A binder for this site on the tail fiber protein had to cover nonpolar side chains displayed on short strands while accommodating the backbone groups and charged residues around them. Burying the former is generally favorable, whereas taking water away from the latter carries a cost.

Target sequence: MDLSTLDTSELANQGALLELRDPAGNPVLQEDGSPVTLILLGEDSDVVTQINNRNANQFLRGTSGSGQSVTAEMSRTNEINKFAAATVAWSGIVVDGEEVPFSTDAAKGLYRRFPWIRDQVRAFIGDRANFTKASRKS

Starting binder sequence: SDSSKREELAIVIRVTEALLKKAEKTGNKKLTKRVKNLLDALKKYKAENPEDDQVSEKQITKFFNVLADLYLEYKQQ

Modelled complex:
Amino acid sequence: MDLSTLDTSELANQGALLELRDPAGNPVLQEDGSPVTLILLGEDSDVVTQINNRNANQFLRGTSGSGQSVTAEMSRTNEINKFAAATVAWSGIVVDGEEVPFSTDAAKGLYRRFPWIRDQVRAFIGDRANFTKASRKS
Amino acid sequence: SDSSKREELAIVIRVTEALLKKAEKTGNKKLTKRVKNLLDALKKYKAENPEDDQVSEKQITKFFNVLADLYLEYKQQ
Repeated sequence: MDLSTLDTSELANQGALLELRDPAGNPVLQEDGSPVTLILLGEDSDVVTQINNRNANQFLRGTSGSGQSVTAEMSRTNEINKFAAATVAWSGIVVDGEEVPFSTDAAKGLYRRFPWIRDQVRAFIGDRANFTKASRKS
Repeated sequence: SDSSKREELAIVIRVTEALLKKAEKTGNKKLTKRVKNLLDALKKYKAENPEDDQVSEKQITKFFNVLADLYLEYKQQ
């Protein structure tokens, strides 16, 4: 096996498509029957790696001087910002009867409002198999 | 700081370039041509709009939707 085909940083930067599922595990479909989709960068991508490093450095410096511990809400906010930065595009997102144009700010709002979407995004980004050729059949 | 519209276009261009290489490997000439056409349009639009306030949110949404559709077509072939 040529290990360069498993360069997870390069593969994570290429992005991969997530077909959204509802909380019951059923595909979420647009009106025309096509899947609602997101294109996501992987955990090893340049974008996500830089955010992880920035968050870790900020956390280490804050804990040394301020004494304030990281709260669950701060951790959730950092995670939402990370997942939004890792989102490249989407198709078919409709909220409150309106199609929502993709933007990083819109992605933050989506992930804040719908934990079940955020959970799928977390699992997808963190699973390197989603960014290799062999994983895409299922 | 990371969320400028022009930076989003740069990331989408990189993903589209990767999809083009994937499509070329499949031998699907129709898909490959459509992905190349998207890539050319993205690069032209980014070059023609050098400042963030010149980038139309509505226009970049159209590009993002096309990318998502082409990527799905690649996955399903």

The 77-residue minibinder met the target with its first and third helices. All structures and binding outcomes described here were computed predictions, not experimental measurements. Each step made one or more substitutions in the running best binder, initially the starting design, and was judged against it.

The first step, V to Y at position 12, was disfavored by the calculation. Binder V12, in helix 1, had only grazed target V88, and the variant could not be placed reliably on the target. The aromatic ring may have needed more room than this position offered. The starting design remained the running best.

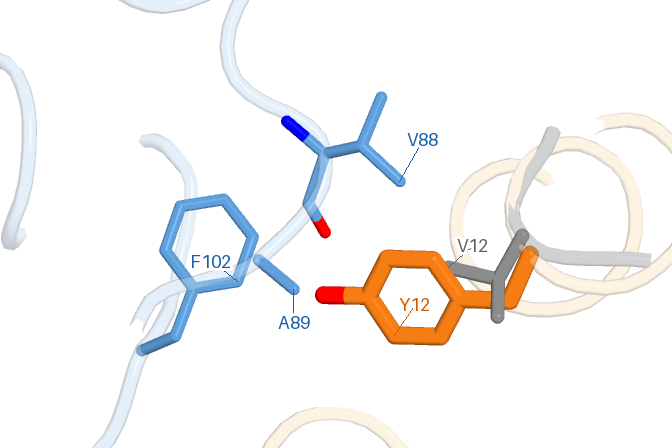
V to Y at position 12, overlaid on the earlier pose, with the old side chain in gray, the new in orange and target V88, A89 and F102 in blue. Throughout, dashed lines are the polar contacts of just the one model drawn; the text counts only contacts that most of the models share.

Step 2 combined E to Q at position 8 with D to K at position 69, and predicted affinity was much higher. Binder residue 8, in helix 1, kept its hydrogen bond to target T104, while residue 69, in helix 3, still only brushed target S91. Binder K75 exchanged a salt bridge with target E19 for packing against target L17. These contacts did not explain so large a gain. Removing two negative charges may have suited an acidic target, but neither substitution was tested alone. Both were carried forward.

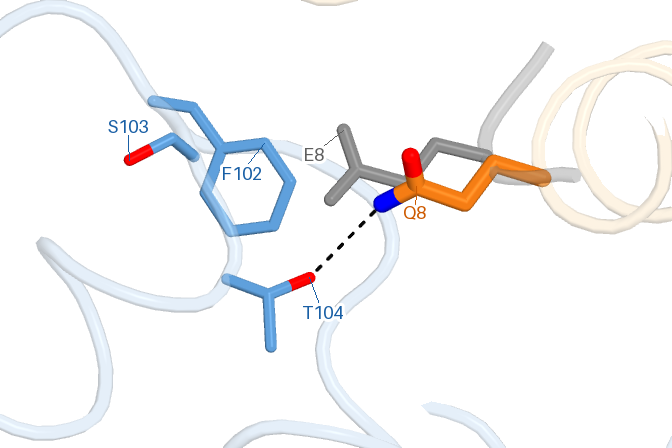
E to Q at position 8, beside target F102, S103 and T104.

In step 3, I to L at position 11 and F to I at position 64 were predicted to diminish binding sharply. Binder I11 had rested against target L41, V47 and V88, and binder F64, in helix 3, against target A89 and F102. No dependable binding mode emerged. Because both replacements were still hydrophobic, side-chain shape probably mattered at one or both positions.

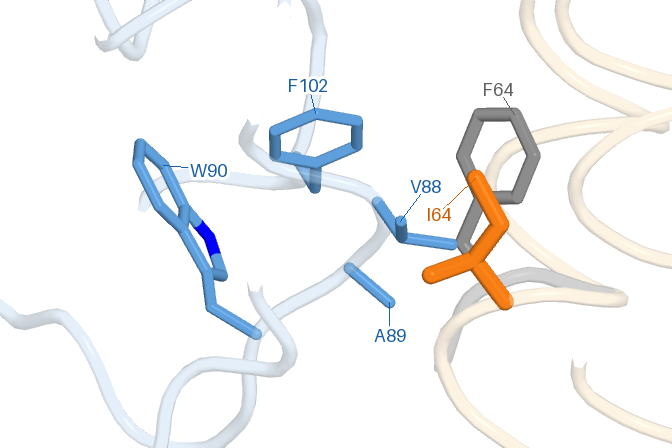
F to I at position 64, overlaid on the earlier pose near target V88, A89, W90 and F102.

Step 4 paired F to W at position 64 with K to H at position 69 and was strongly disfavored by the calculation. The binder's placement became uncertain. The larger indole may not have fitted against target A89 and F102, and histidine would have given up most of the positive charge near target S91. The two effects could not be separated.

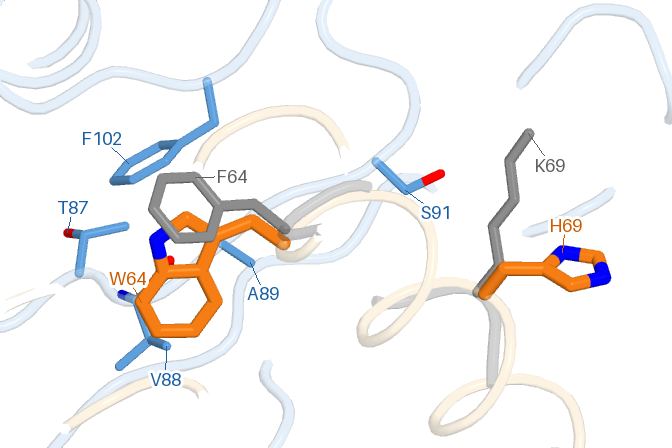
F to W at position 64 and K to H at position 69, overlaid on the earlier pose near target A89, S91 and F102.

With Y to R at position 71 and L to V at position 72, in step 5, predicted affinity was far lower. Binder Y71, in helix 3, had hydrogen-bonded to the backbone of target G15 and packed against target A16, L17 and I39. Arginine retained the L17 contact but reached toward target E19 and the S138 backbone, while valine touched target S34 and P35 instead of L17, P35 and T37. The binder shifted, losing helix 1 contacts with target T104 and L41, among others. The new interactions apparently did not compensate for those surrendered.

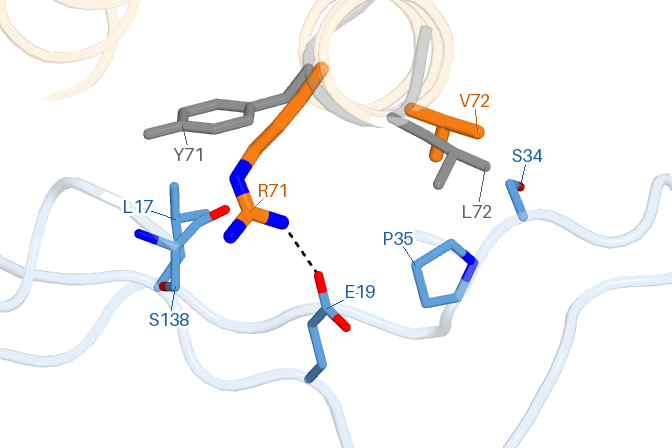
Y to R at position 71 and L to V at position 72, with the old binder overlaid on the new pose near target L17, E19, S34, P35 and S138.

Step 6, K to L at position 69, was predicted to diminish binding greatly, and no reliable complex was obtained. The lysine's marginal contact with target S91 could not account for this. A charged or at least polar side chain may have been needed at this edge of the interface.

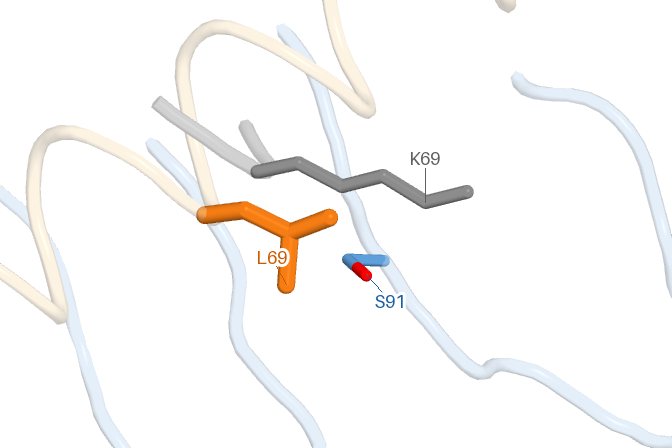
K to L at position 69, beside target S91.

Step 7 introduced A to Y at position 18 and A to W at position 68, a pair the calculation heavily disfavored. Binder A18 had lain against target Q14, and binder A68 against target W90. The variant had no well-defined position on the target. Where a methyl group already reached the opposing surface, an aromatic ring probably caused crowding, although either substitution could have been responsible.

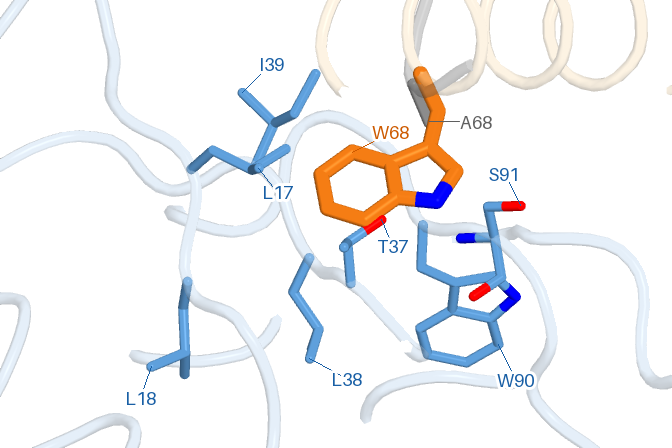
A to W at position 68, overlaid on the earlier pose near target L17, T37, I39 and W90.

In step 8, K to R at position 69 and Q to H at position 76 left predicted affinity essentially unchanged. Binder R69 gained a hydrogen bond to target Q30 and a salt bridge with target D32. Binder H76 and K75 both engaged target E19, with K75 leaving target L17. These peripheral polar contacts may have done little more than replace interactions with water, and neither substitution was kept.

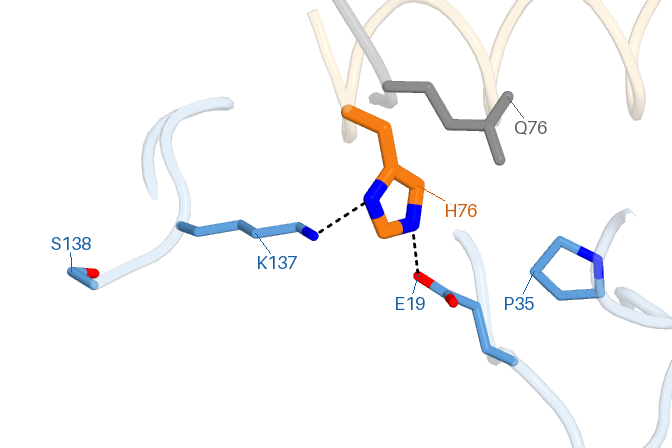
Q to H at position 76, near target E19, P35, K137 and S138.

Step 9, F to Q at position 64, was predicted to boost binding substantially. Glutamine preserved the packing against target A89 and F102 and added a hydrogen bond to the backbone of target V88, although binder L72 lost contact with target T37. The amide plausibly satisfied a strand backbone group to which a phenyl ring could offer no partner. This variant became the running best.

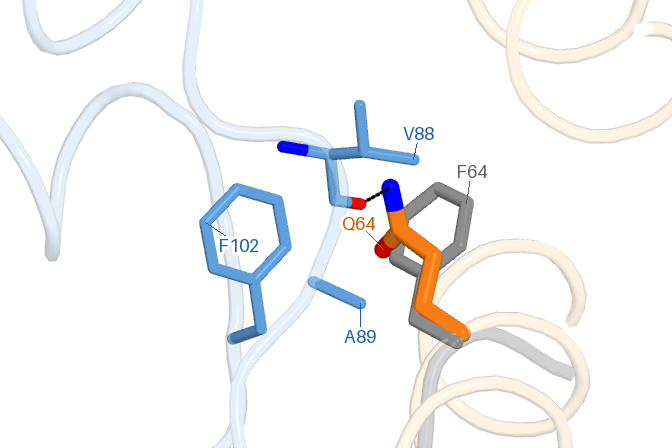
F to Q at position 64, beside target V88, A89 and F102.

D to P at position 2, in step 10, was neither favored nor disfavored. Neither residue made a lasting target contact from this loop near the binder's N terminus. Packing between binder V15 and target Q14 was lost without evident cost, and the running best stood.

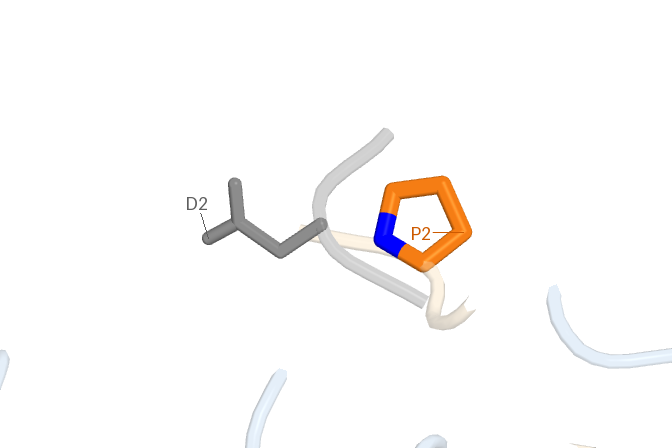
D to P at position 2, with the old binder overlaid on the new pose and no target residue near enough to be drawn.

Step 11 joined D to E at position 2 with K to E at position 25, and predicted affinity stayed about level. Binder residue 2 remained free of the target. In helix 1, binder E25 turned a like-charge approach to target K133 into a salt bridge. Solvent may have screened this pairing too well for it to matter, and the substitutions were not retained.

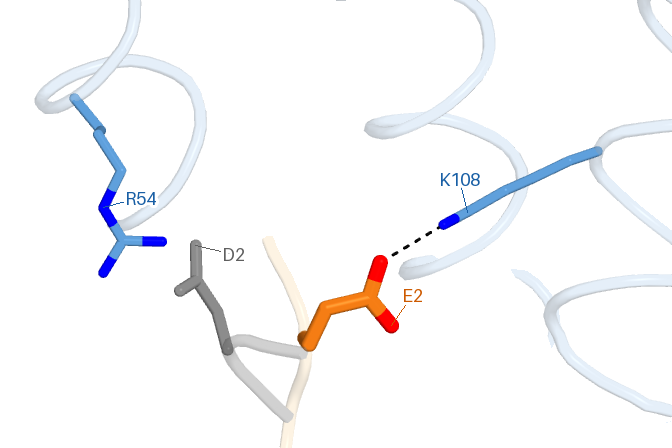
D to E at position 2, shown with target R54 and K108.

In step 12, Y to F at position 71 made no appreciable difference to predicted binding. Removing the hydroxyl eliminated the hydrogen bond to the backbone of target G15, but the ring packed against target G15, A16, L17 and I39. The ring therefore seemed to supply most of this residue's contribution. Tyrosine stayed in the running best.

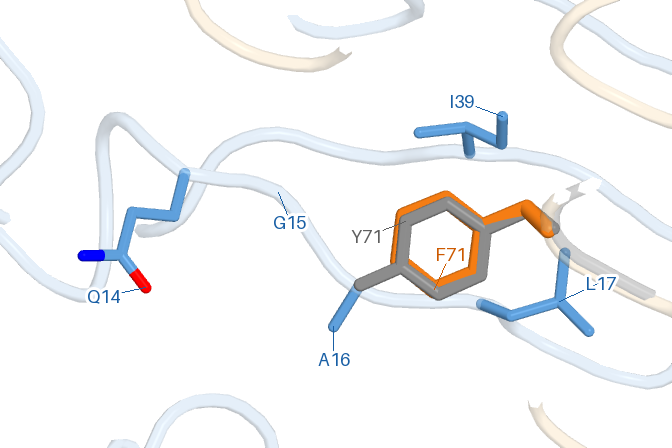
Y to F at position 71, beside target G15, A16, L17 and I39.

Step 13 made the substitution D to E at position 2 alone, with little change in predicted affinity. Here binder E2 formed a salt bridge with target K108, and binder L72 regained contact with target T37. The bridge had been absent in step 11, suggesting a transient interaction. The substitution was not adopted.

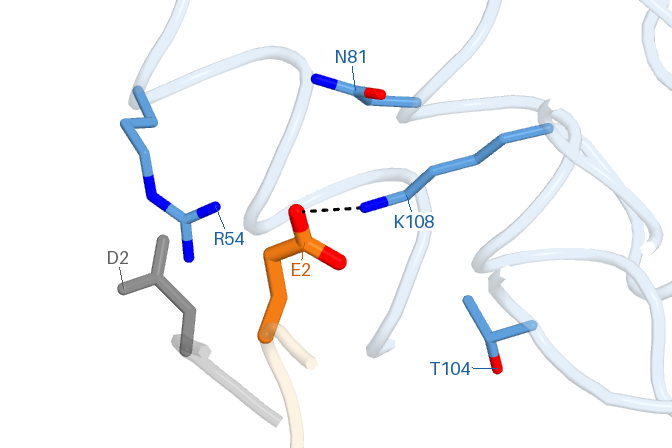
D to E at position 2, shown with target R54, N81, T104 and K108.

Q to L at position 64 and L to A at position 67, in step 14, gave a much lower predicted affinity. Binder L64 still packed against target A89 and F102 but could not hydrogen-bond to the V88 backbone, and binder A67 scarcely reached target I39. Helix 1 also lost its hydrogen bond to target T104 and some packing on target Q14. Both the missing amide and the shortened side chain could have contributed.

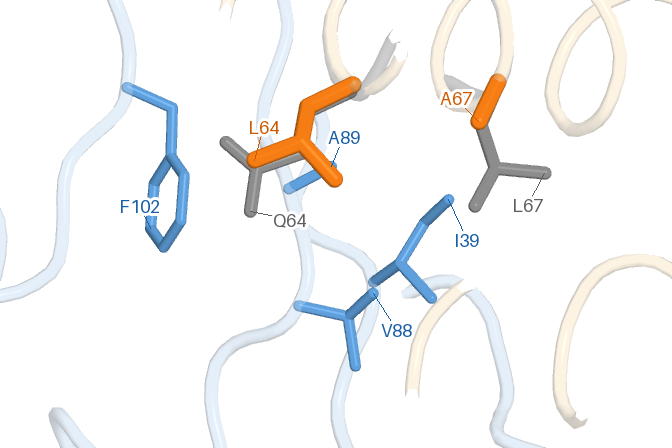
Q to L at position 64 and L to A at position 67, near target I39, V88, A89 and F102.

Step 15, V to Q at position 15 together with A to Q at position 18, was strongly disfavored by the calculation. Both original binder residues had contacted target Q14, and V15 had also covered target V88. No trustworthy arrangement was found for the variant. Longer, polar side chains may have been hard to accommodate on this closely packed face of helix 1.

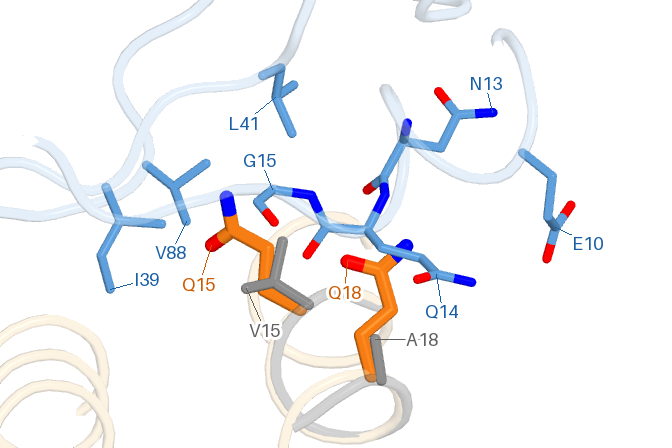
V to Q at position 15 and A to Q at position 18, overlaid on the earlier pose near target N13, Q14 and V88.

In step 16, D to R at position 2 and Q to W at position 64 were predicted to diminish binding severely. The bound geometry was left unresolved. Tryptophan was the likelier cause, since it replaced the amide that bonded to target V88 and had also featured in step 4, whereas position 2 had tolerated other changes. It was not, however, tested alone.

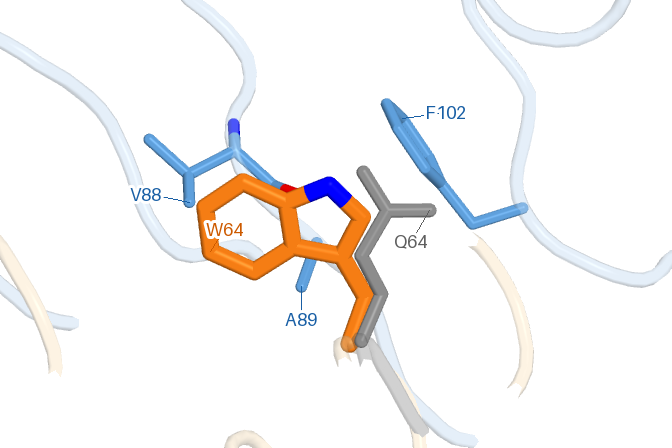
Q to W at position 64, overlaid on the earlier pose near target V88, A89 and F102.

Step 17 coupled D to E at position 2 with K to D at position 25 and was neutral in the calculation. Neither new residue held a steady target contact, and binder V15 slipped from target Q14. As in step 11, removing the like charge near target K133 brought no evident benefit, so the running best was unchanged.

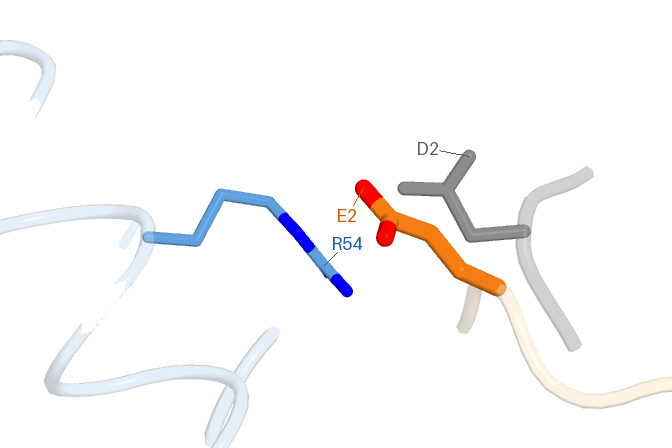
D to E at position 2, shown with target R54.

After L to R at position 67, in step 18, predicted affinity was far lower. Leucine had packed against target I39, whereas arginine only skimmed target L17 and the binder adopted a different pose. The cost of burying a charge against a nonpolar patch probably drove the rearrangement.

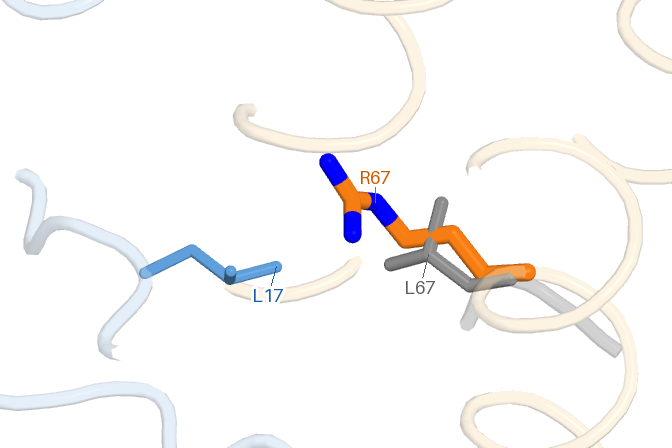
L to R at position 67, with the old binder overlaid on the new pose near target L17.

The best design overall was that of step 9, which carried E to Q at position 8, F to Q at position 64 and D to K at position 69. Its interface was modelled with confidence, and its predicted affinity was much higher than that of the starting design.

Final binder sequence: SDSSKREQLAIVIRVTEALLKKAEKTGNKKLTKRVKNLLDALKKYKAENPEDDQVSEKQITKFQNVLAKLYLEYKQQ

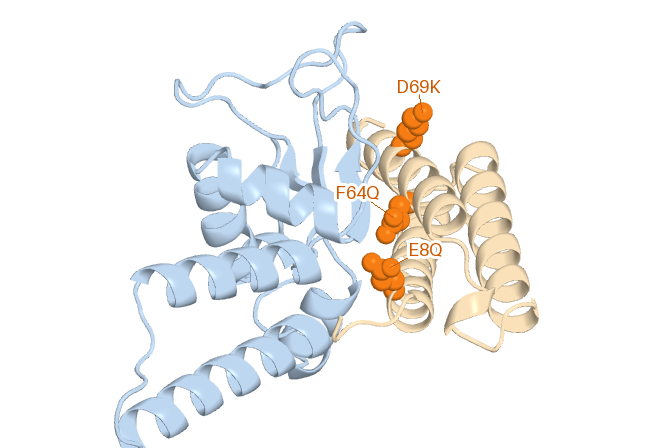
The final complex, with the target in pale blue, the binder in pale orange and the side chains that differ from the start as orange spheres.

Taken together, the predictions favored a closely fitting, largely nonpolar face with polar groups at specific points. On binder helix 3, the clearest preference was for glutamine at position 64, which both packed against target A89 and F102 and bonded to the V88 backbone. Leucine at position 67 and an aromatic ring at position 71 covered target I39, with the tyrosine hydroxyl dispensable. Binder T61, A68 and L72 met target P101, W90 and P35, respectively, and position 69 appeared best served by a positive side chain. On helix 1, the favored design placed binder I11, V15 and A18 against the surface around target V88 and Q14, with binder Q8 bonding to target T104 and binder R14 pairing with target D46.

The predictions argued against tyrosine at binder position 12, arginine at 67 and leucine at 69. Larger residues at positions 15, 18 and 68, and tryptophan at 64, also appeared in disfavored variants, though only as parts of paired substitutions. Additional salt bridges at the periphery offered no predicted advantage.